Side-chain variants of a minibinder against a Chloroflexota CIA30 domain protein

A loop methionine, met by two helices of the binder, marked the site on this target, an NADH:ubiquinone oxidoreductase intermediate-associated protein 30 (CIA30) domain-containing protein from Chloroflexota. The site also included a glycine-rich loop, aromatic residues on strands and an arginine-bearing loop.

Target sequence: MNYLILNDLSQPEAPAQWRGFSDQVMGGLSQELVTLETIVGVRALRLRGAVRLDHGGGFVQIALPLAHTDQPLDGSSYSGIRLLVWGNGEQYRLHLRTSACYRPQQFYWTPFVAPAAWQQVDLPFSAFQPKGFDQPLNSYQLTRIGIVAYGRPFEADVAVAQVGLYLG

Starting binder, a helical design of 78 residues: SKAFRELVIAMVYVVQELRELTKTSPKSLQKEFQSYAKEFIELRAKPDPERNYPEFQKLLAKLQNLYDKVMADRKARQ

Predicted starting complex, target first:
Amino acid sequence: MNYLILNDLSQPEAPAQWRGFSDQVMGGLSQELVTLETIVGVRALRLRGAVRLDHGGGFVQIALPLAHTDQPLDGSSYSGIRLLVWGNGEQYRLHLRTSACYRPQQFYWTPFVAPAAWQQVDLPFSAFQPKGFDQPLNSYQLTRIGIVAYGRPFEADVAVAQVGLYLG
Amino acid sequence: SKAFRELVIAMVYVVQELRELTKTSPKSLQKEFQSYAKEFIELRAKPDPERNYPEFQKLLAKLQNLYDKVMADRKARQ
Repeated sequence: MNYLILNDLSQPEAPAQWRGFSDQVMGGLSQELVTLETIVGVRALRLRGAVRLDHGGGFVQIALPLAHTDQPLDGSSYSGIRLLVWGNGEQYRLHLRTSACYRPQQFYWTPFVAPAAWQQVDLPFSAFQPKGFDQPLNSYQLTRIGIVAYGRPFEADVAVAQVGLYLG
Repeated sequence: SKAFRELVIAMVYVVQELRELTKTSPKSLQKEFQSYAKEFIELRAKPDPERNYPEFQKLLAKLQNLYDKVMADRKARQ
């Protein structure tokens, strides 16, 4: 199978699987706004917010759990993550978590740009770097995807219409 | 600095996860979390909080110890 759809925002149940949050909850000043919208004819989940570095923070994100009933997703037959995204031309991160991410601050990440046109973005597993530990990425046991505006002051405006695994 | 920002962001991820997990934890662990969360908010709110970098590091260690206790408790209840 060359492509597995994990979440498609054209489906009525899909938005409820995503969670948004930021560093505001515990004394940060970044605020997120997450809305379901139609953008240039495409249904999408839109993350907006000012990323602020005040008080030592600096992110807004949306996250999609990939595990259910304590069973991680086996992505080992695929090359990486495919996104259908639209945005404001800024650089964002894709965060991945696996069963190896015991602590909440442990994840894998790679950057991508969200152009001002609907774009397929392919992010190979080999491009991801670990954060908070030194374990290599194991695509057998995927547990969470995050779309993150991270680590510098800017206006986040990025939308996702579809997330999947691609084989290329 | 970048290092301080990365430390605080790591702490936010830990605190956010603990907030959810402790909802179903024993009261002693809930109270411990509430104390550390208050301490974190107060440290972040100080003028020029990076001057207190070692205090953030000490608090992260406390949060990580609490996380280990919460996870061990949840495993023992399965």

All structures and effects on binding were predicted by computer, and none was measured. Each trial was made on the baseline, the best design up to that point.

Trial 1 combined A10S, L60M and D68W, and predicted affinity fell. Binder S10 and M60 both lay against target Q105. On helix 3, D68 had formed a salt bridge with target R103, which the tryptophan only grazed. Losing that charge pair was a plausible cause, though the swaps were not separated.

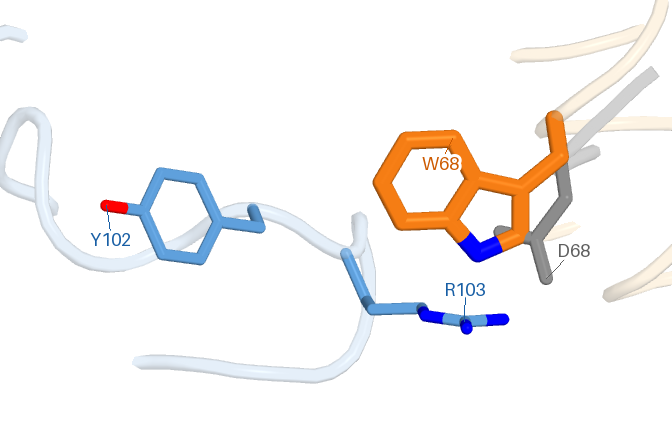
D68W beside target Y102 and R103, with the old side chain gray, the new one orange and target residues blue. Dashes in these pictures mark polar contacts in a single prediction; the discussion ignores those that don't recur across predictions.

Trial 2 introduced R5F, Y13W and R44Y, which were computed to be strongly unfavorable. In the baseline, R5 had hydrogen-bonded to the backbone of target G151, Y13 had sat among target F21, F59, P104 and F107, and R44 had paired with target D23. The variant could not be placed reliably on the target, so no new contacts were available to explain the loss.

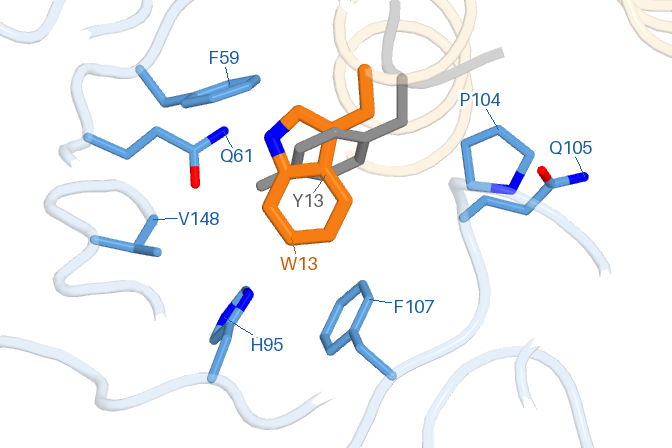
Y13W among target F59, Q61, H95, P104 and F107.

In trial 3, D68Q alone lowered predicted affinity. The neutral glutamine kept no lasting contact with the target, and binder R5 and Y67 lost their hydrogen bonds to its backbone. This suggested that the negative charge opposite target R103 was useful.

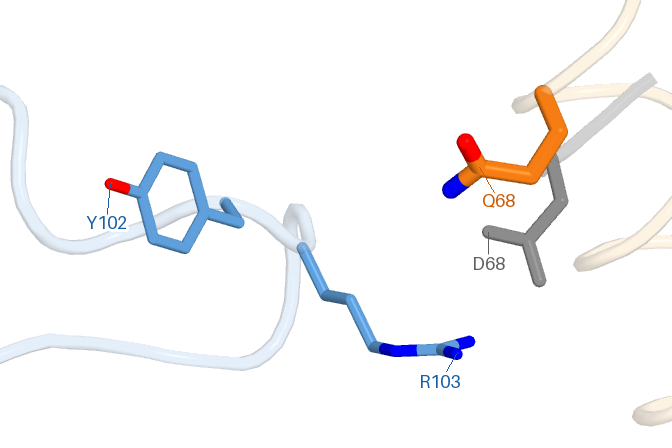
D68Q near target Y102 and R103.

With E6Y, Q16A and D68N in trial 4, predicted affinity fell sharply. Binder E6, on helix 1, had formed a salt bridge with target K131 and a hydrogen bond with Y150; the tyrosine bonded instead to the target backbone at Q105 and G132. Binder N68 offered target R103 only a hydrogen bond, while A16 still touched target F21. Removing both charge pairs probably outweighed the new bonds.

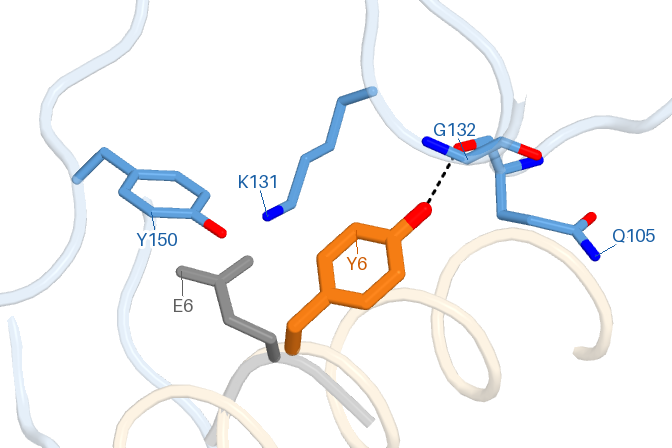
E6Y with target Q105, K131, G132 and Y150.

Trial 5, the single swap Y67F on helix 3, was computed to be favorable and became the baseline. The ring stayed against target Y102 and P104 but gave up a hydrogen bond to the Y102 backbone. The contacts did not explain the gain; possibly the hydroxyl had cost more to strip of water than its bond returned.

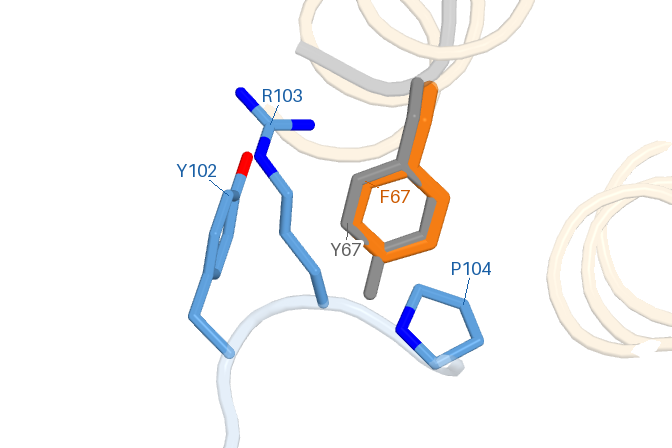
Y67F beside target Y102, R103 and P104.

Trial 6 brought together I9L, V14L and D68N, and predicted affinity dropped. On helix 1, leucine lost target G57 at position 9 and target Q105 at position 14, perhaps fitting less well than the β-branched residues. Binder N68 again reduced the salt bridge with target R103 to a hydrogen bond, which could itself have accounted for the result.

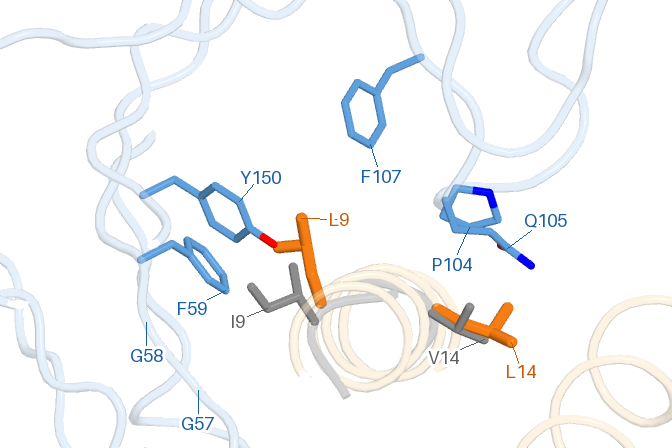
I9L and V14L with target G57, F59, P104, Q105 and Y150.

Q16S, in trial 7, left predicted affinity essentially unchanged and was not retained. Serine touched target F21 as glutamine had, so the longer side chain appeared to add little.

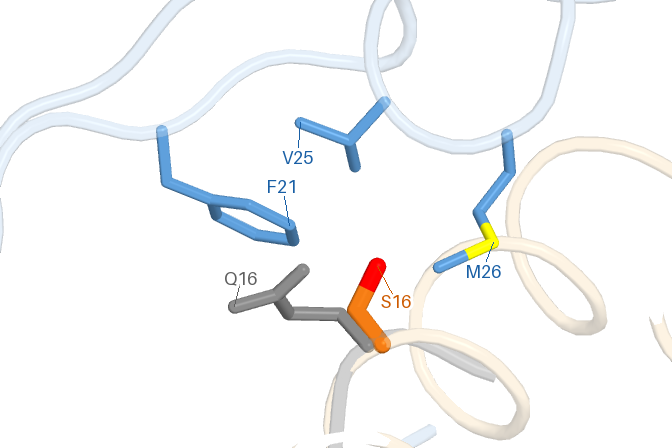
Q16S near target F21, V25 and M26.

In trial 8, Y13Q was computed to be highly unfavorable. The tyrosine, midway along helix 1, had contacted target F21, F59, P104 and F107 and hydrogen-bonded to Q61. Glutamine reached only target P104 and Q105. A flexible amide apparently could not replace a ring that covered nonpolar surface while positioning a hydroxyl.

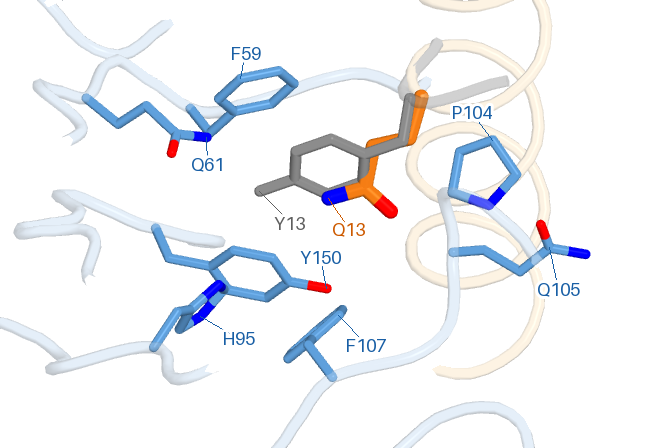
Y13Q among target F59, Q61, P104, Q105 and F107.

Trial 9 tested I9W, and predicted affinity fell. The tryptophan gained target H95 and F107 but left G57, while binder Y13 lost its contacts with target F59 and F107. The larger ring seemed to compete with its neighbor one helical turn away.

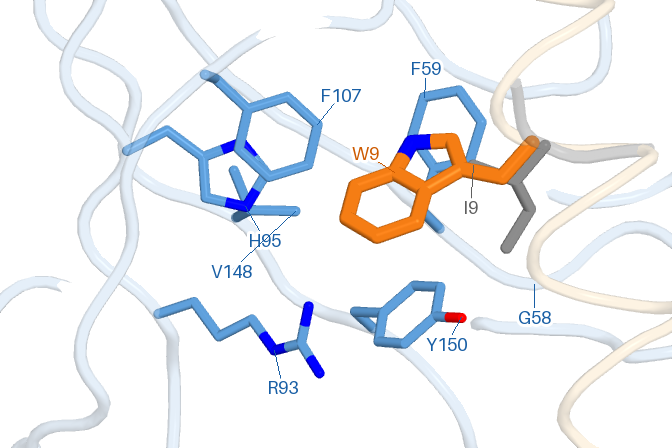
I9W with target F59, H95, F107 and Y150.

Y13V followed in trial 10, with a steep fall in predicted affinity. Valine retained only target P104, losing the phenylalanines and the bond to Q61. Together with Y13Q, this implied that neither polarity nor hydrophobicity sufficed without the size and reach of tyrosine.

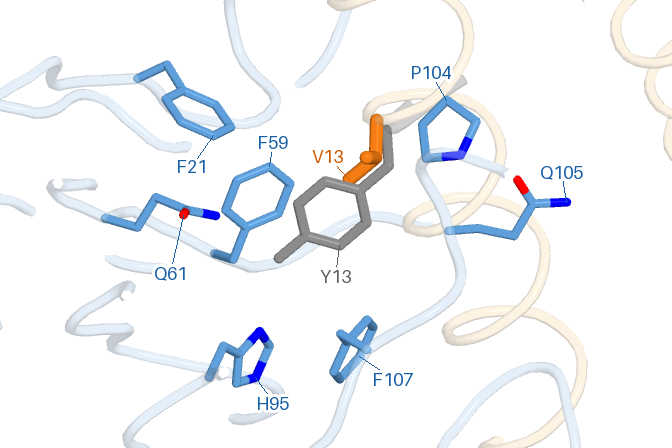
Y13V among target F21, F59, Q61, P104 and F107.

Trial 11 paired R5N with L60Y; predicted affinity rose, and both swaps entered the baseline. Binder R5 had extended to target L53 and G151, whereas the shorter asparagine hydrogen-bonded to target G57, in a glycine loop whose backbone is readily accessible. On helix 3, L60 had scarcely reached target Q105, but tyrosine rested against it and formed a hydrogen bond. Either swap, or both, could have supplied the gain.

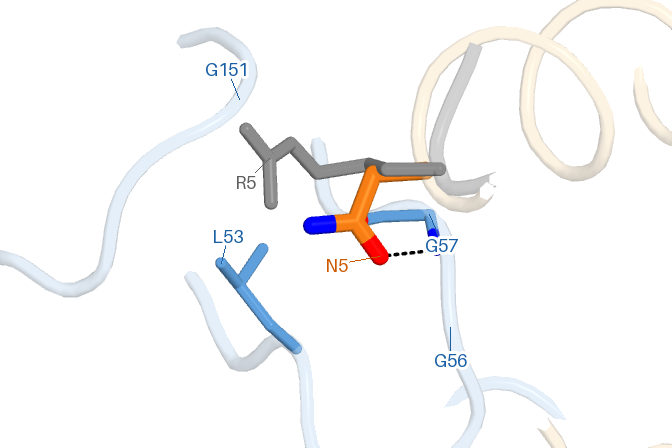
R5N beside target L53, G56, G57 and G151.

The V14Y, R44Y and A45N swaps of trial 12 were computed to be very unfavorable. From helix 2, R44 had formed a salt bridge with target D23 and hydrogen bonds to the target backbone at D23, M26, H55 and G56. Tyrosine, lacking the charge and multiple donors of arginine, contacted only target L29 and H55. Binder Y14 exchanged target Q105 for R103 and P104, and binder N45 made no stable contact. Loss of the arginine network was the likeliest cause, although it was not tested alone.

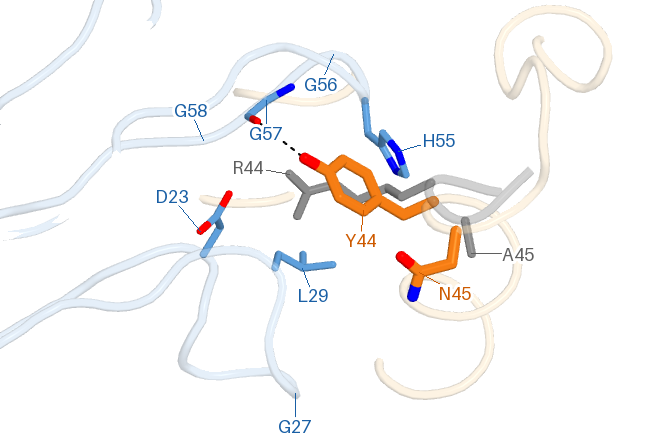
R44Y and A45N with target D23, L29, H55 and G56.

In trial 13, F40L and I41V were computed to be roughly neutral, and the baseline stood. On helix 2, L40 largely withdrew from target M26, while V41 preserved the contacts with target M26 and G27. The methionine seemed to tolerate somewhat smaller hydrophobic partners.

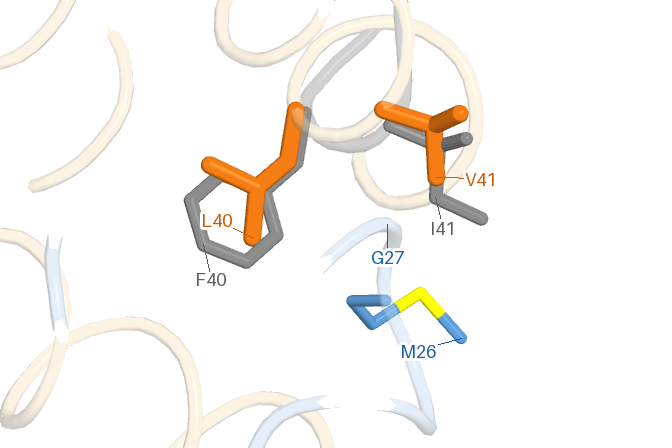
F40L and I41V beside target M26 and G27.

Trial 14 made the swaps A10D, M11I and M71Q; predicted affinity held about level, and none was kept. Binder D10 took up a salt bridge with target K131 as E6 lost its own, along with its bond to target Y150, so one acid may simply have replaced another. Binder position 11 remained out of contact, and Q71 touched target Y102 as methionine had.

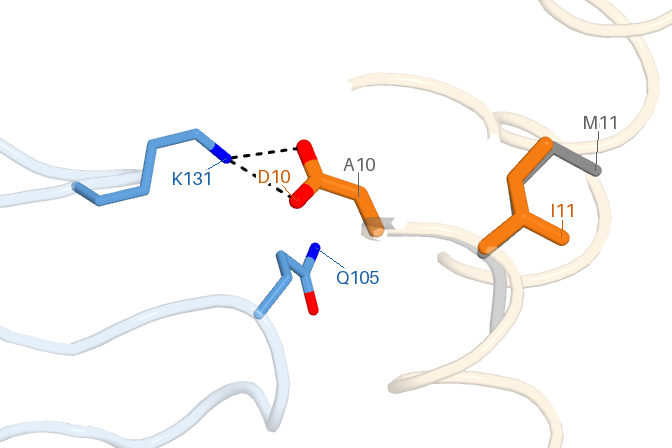
A10D and M11I with target Q105 and K131.

With E6D, Q16S and F33Y in trial 15, predicted affinity rose, and all three were carried forward. The shorter D6 kept the salt bridge to target K131 and the hydrogen bond to Y150, though it no longer lay against that ring. Binder S16 stayed on target F21, and Y33 just brushed target M26. Q16S had been neutral on an earlier baseline, which pointed toward the other swaps, but the contacts gave no clear explanation.

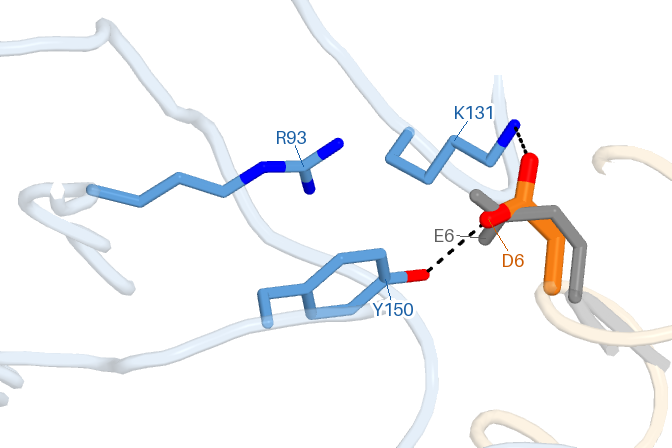
E6D near target R93, K131 and Y150.

This design was the best overall. It carried R5N, E6D, Q16S, F33Y, L60Y and Y67F, had a confidently modelled interface, and was computed to be far more favorable than the start.

Final sequence: SKAFNDLVIAMVYVVSELRELTKTSPKSLQKEYQSYAKEFIELRAKPDPERNYPEFQKLYAKLQNLFDKVMADRKARQ

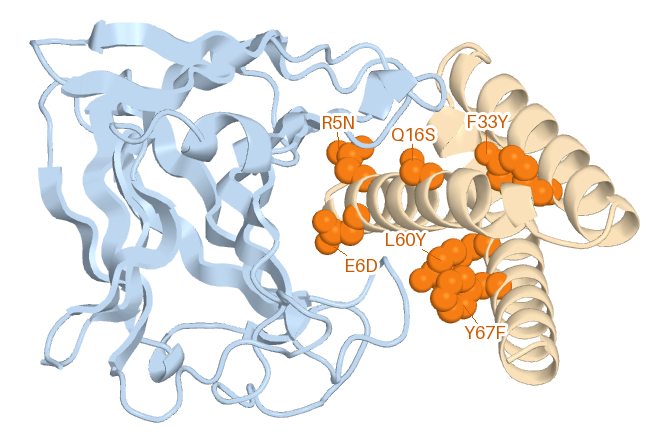
The final complex, with the target pale blue, the binder pale orange and side chains that differ from the start as orange spheres.

Overall, the predictions favored a binder with tyrosine at position 13, covering the target's phenylalanines and bonding to Q61, and a compact isoleucine at 9 beside it. They favored acids at 68 and probably 6, opposite target R103 and K131, and phenylalanine over tyrosine at 67. Evidence from combined swaps also supported arginine at 44 for target D23 and the nearby backbone, asparagine at 5 for the glycine loop, and tyrosine at 60 for target Q105. Binder positions 16, 40 and 41 tolerated smaller side chains. The predictions argued against shrinking position 13, crowding it with a bulky residue at 9, neutralizing the acid at 68 or, less certainly, placing an aromatic ring at 44.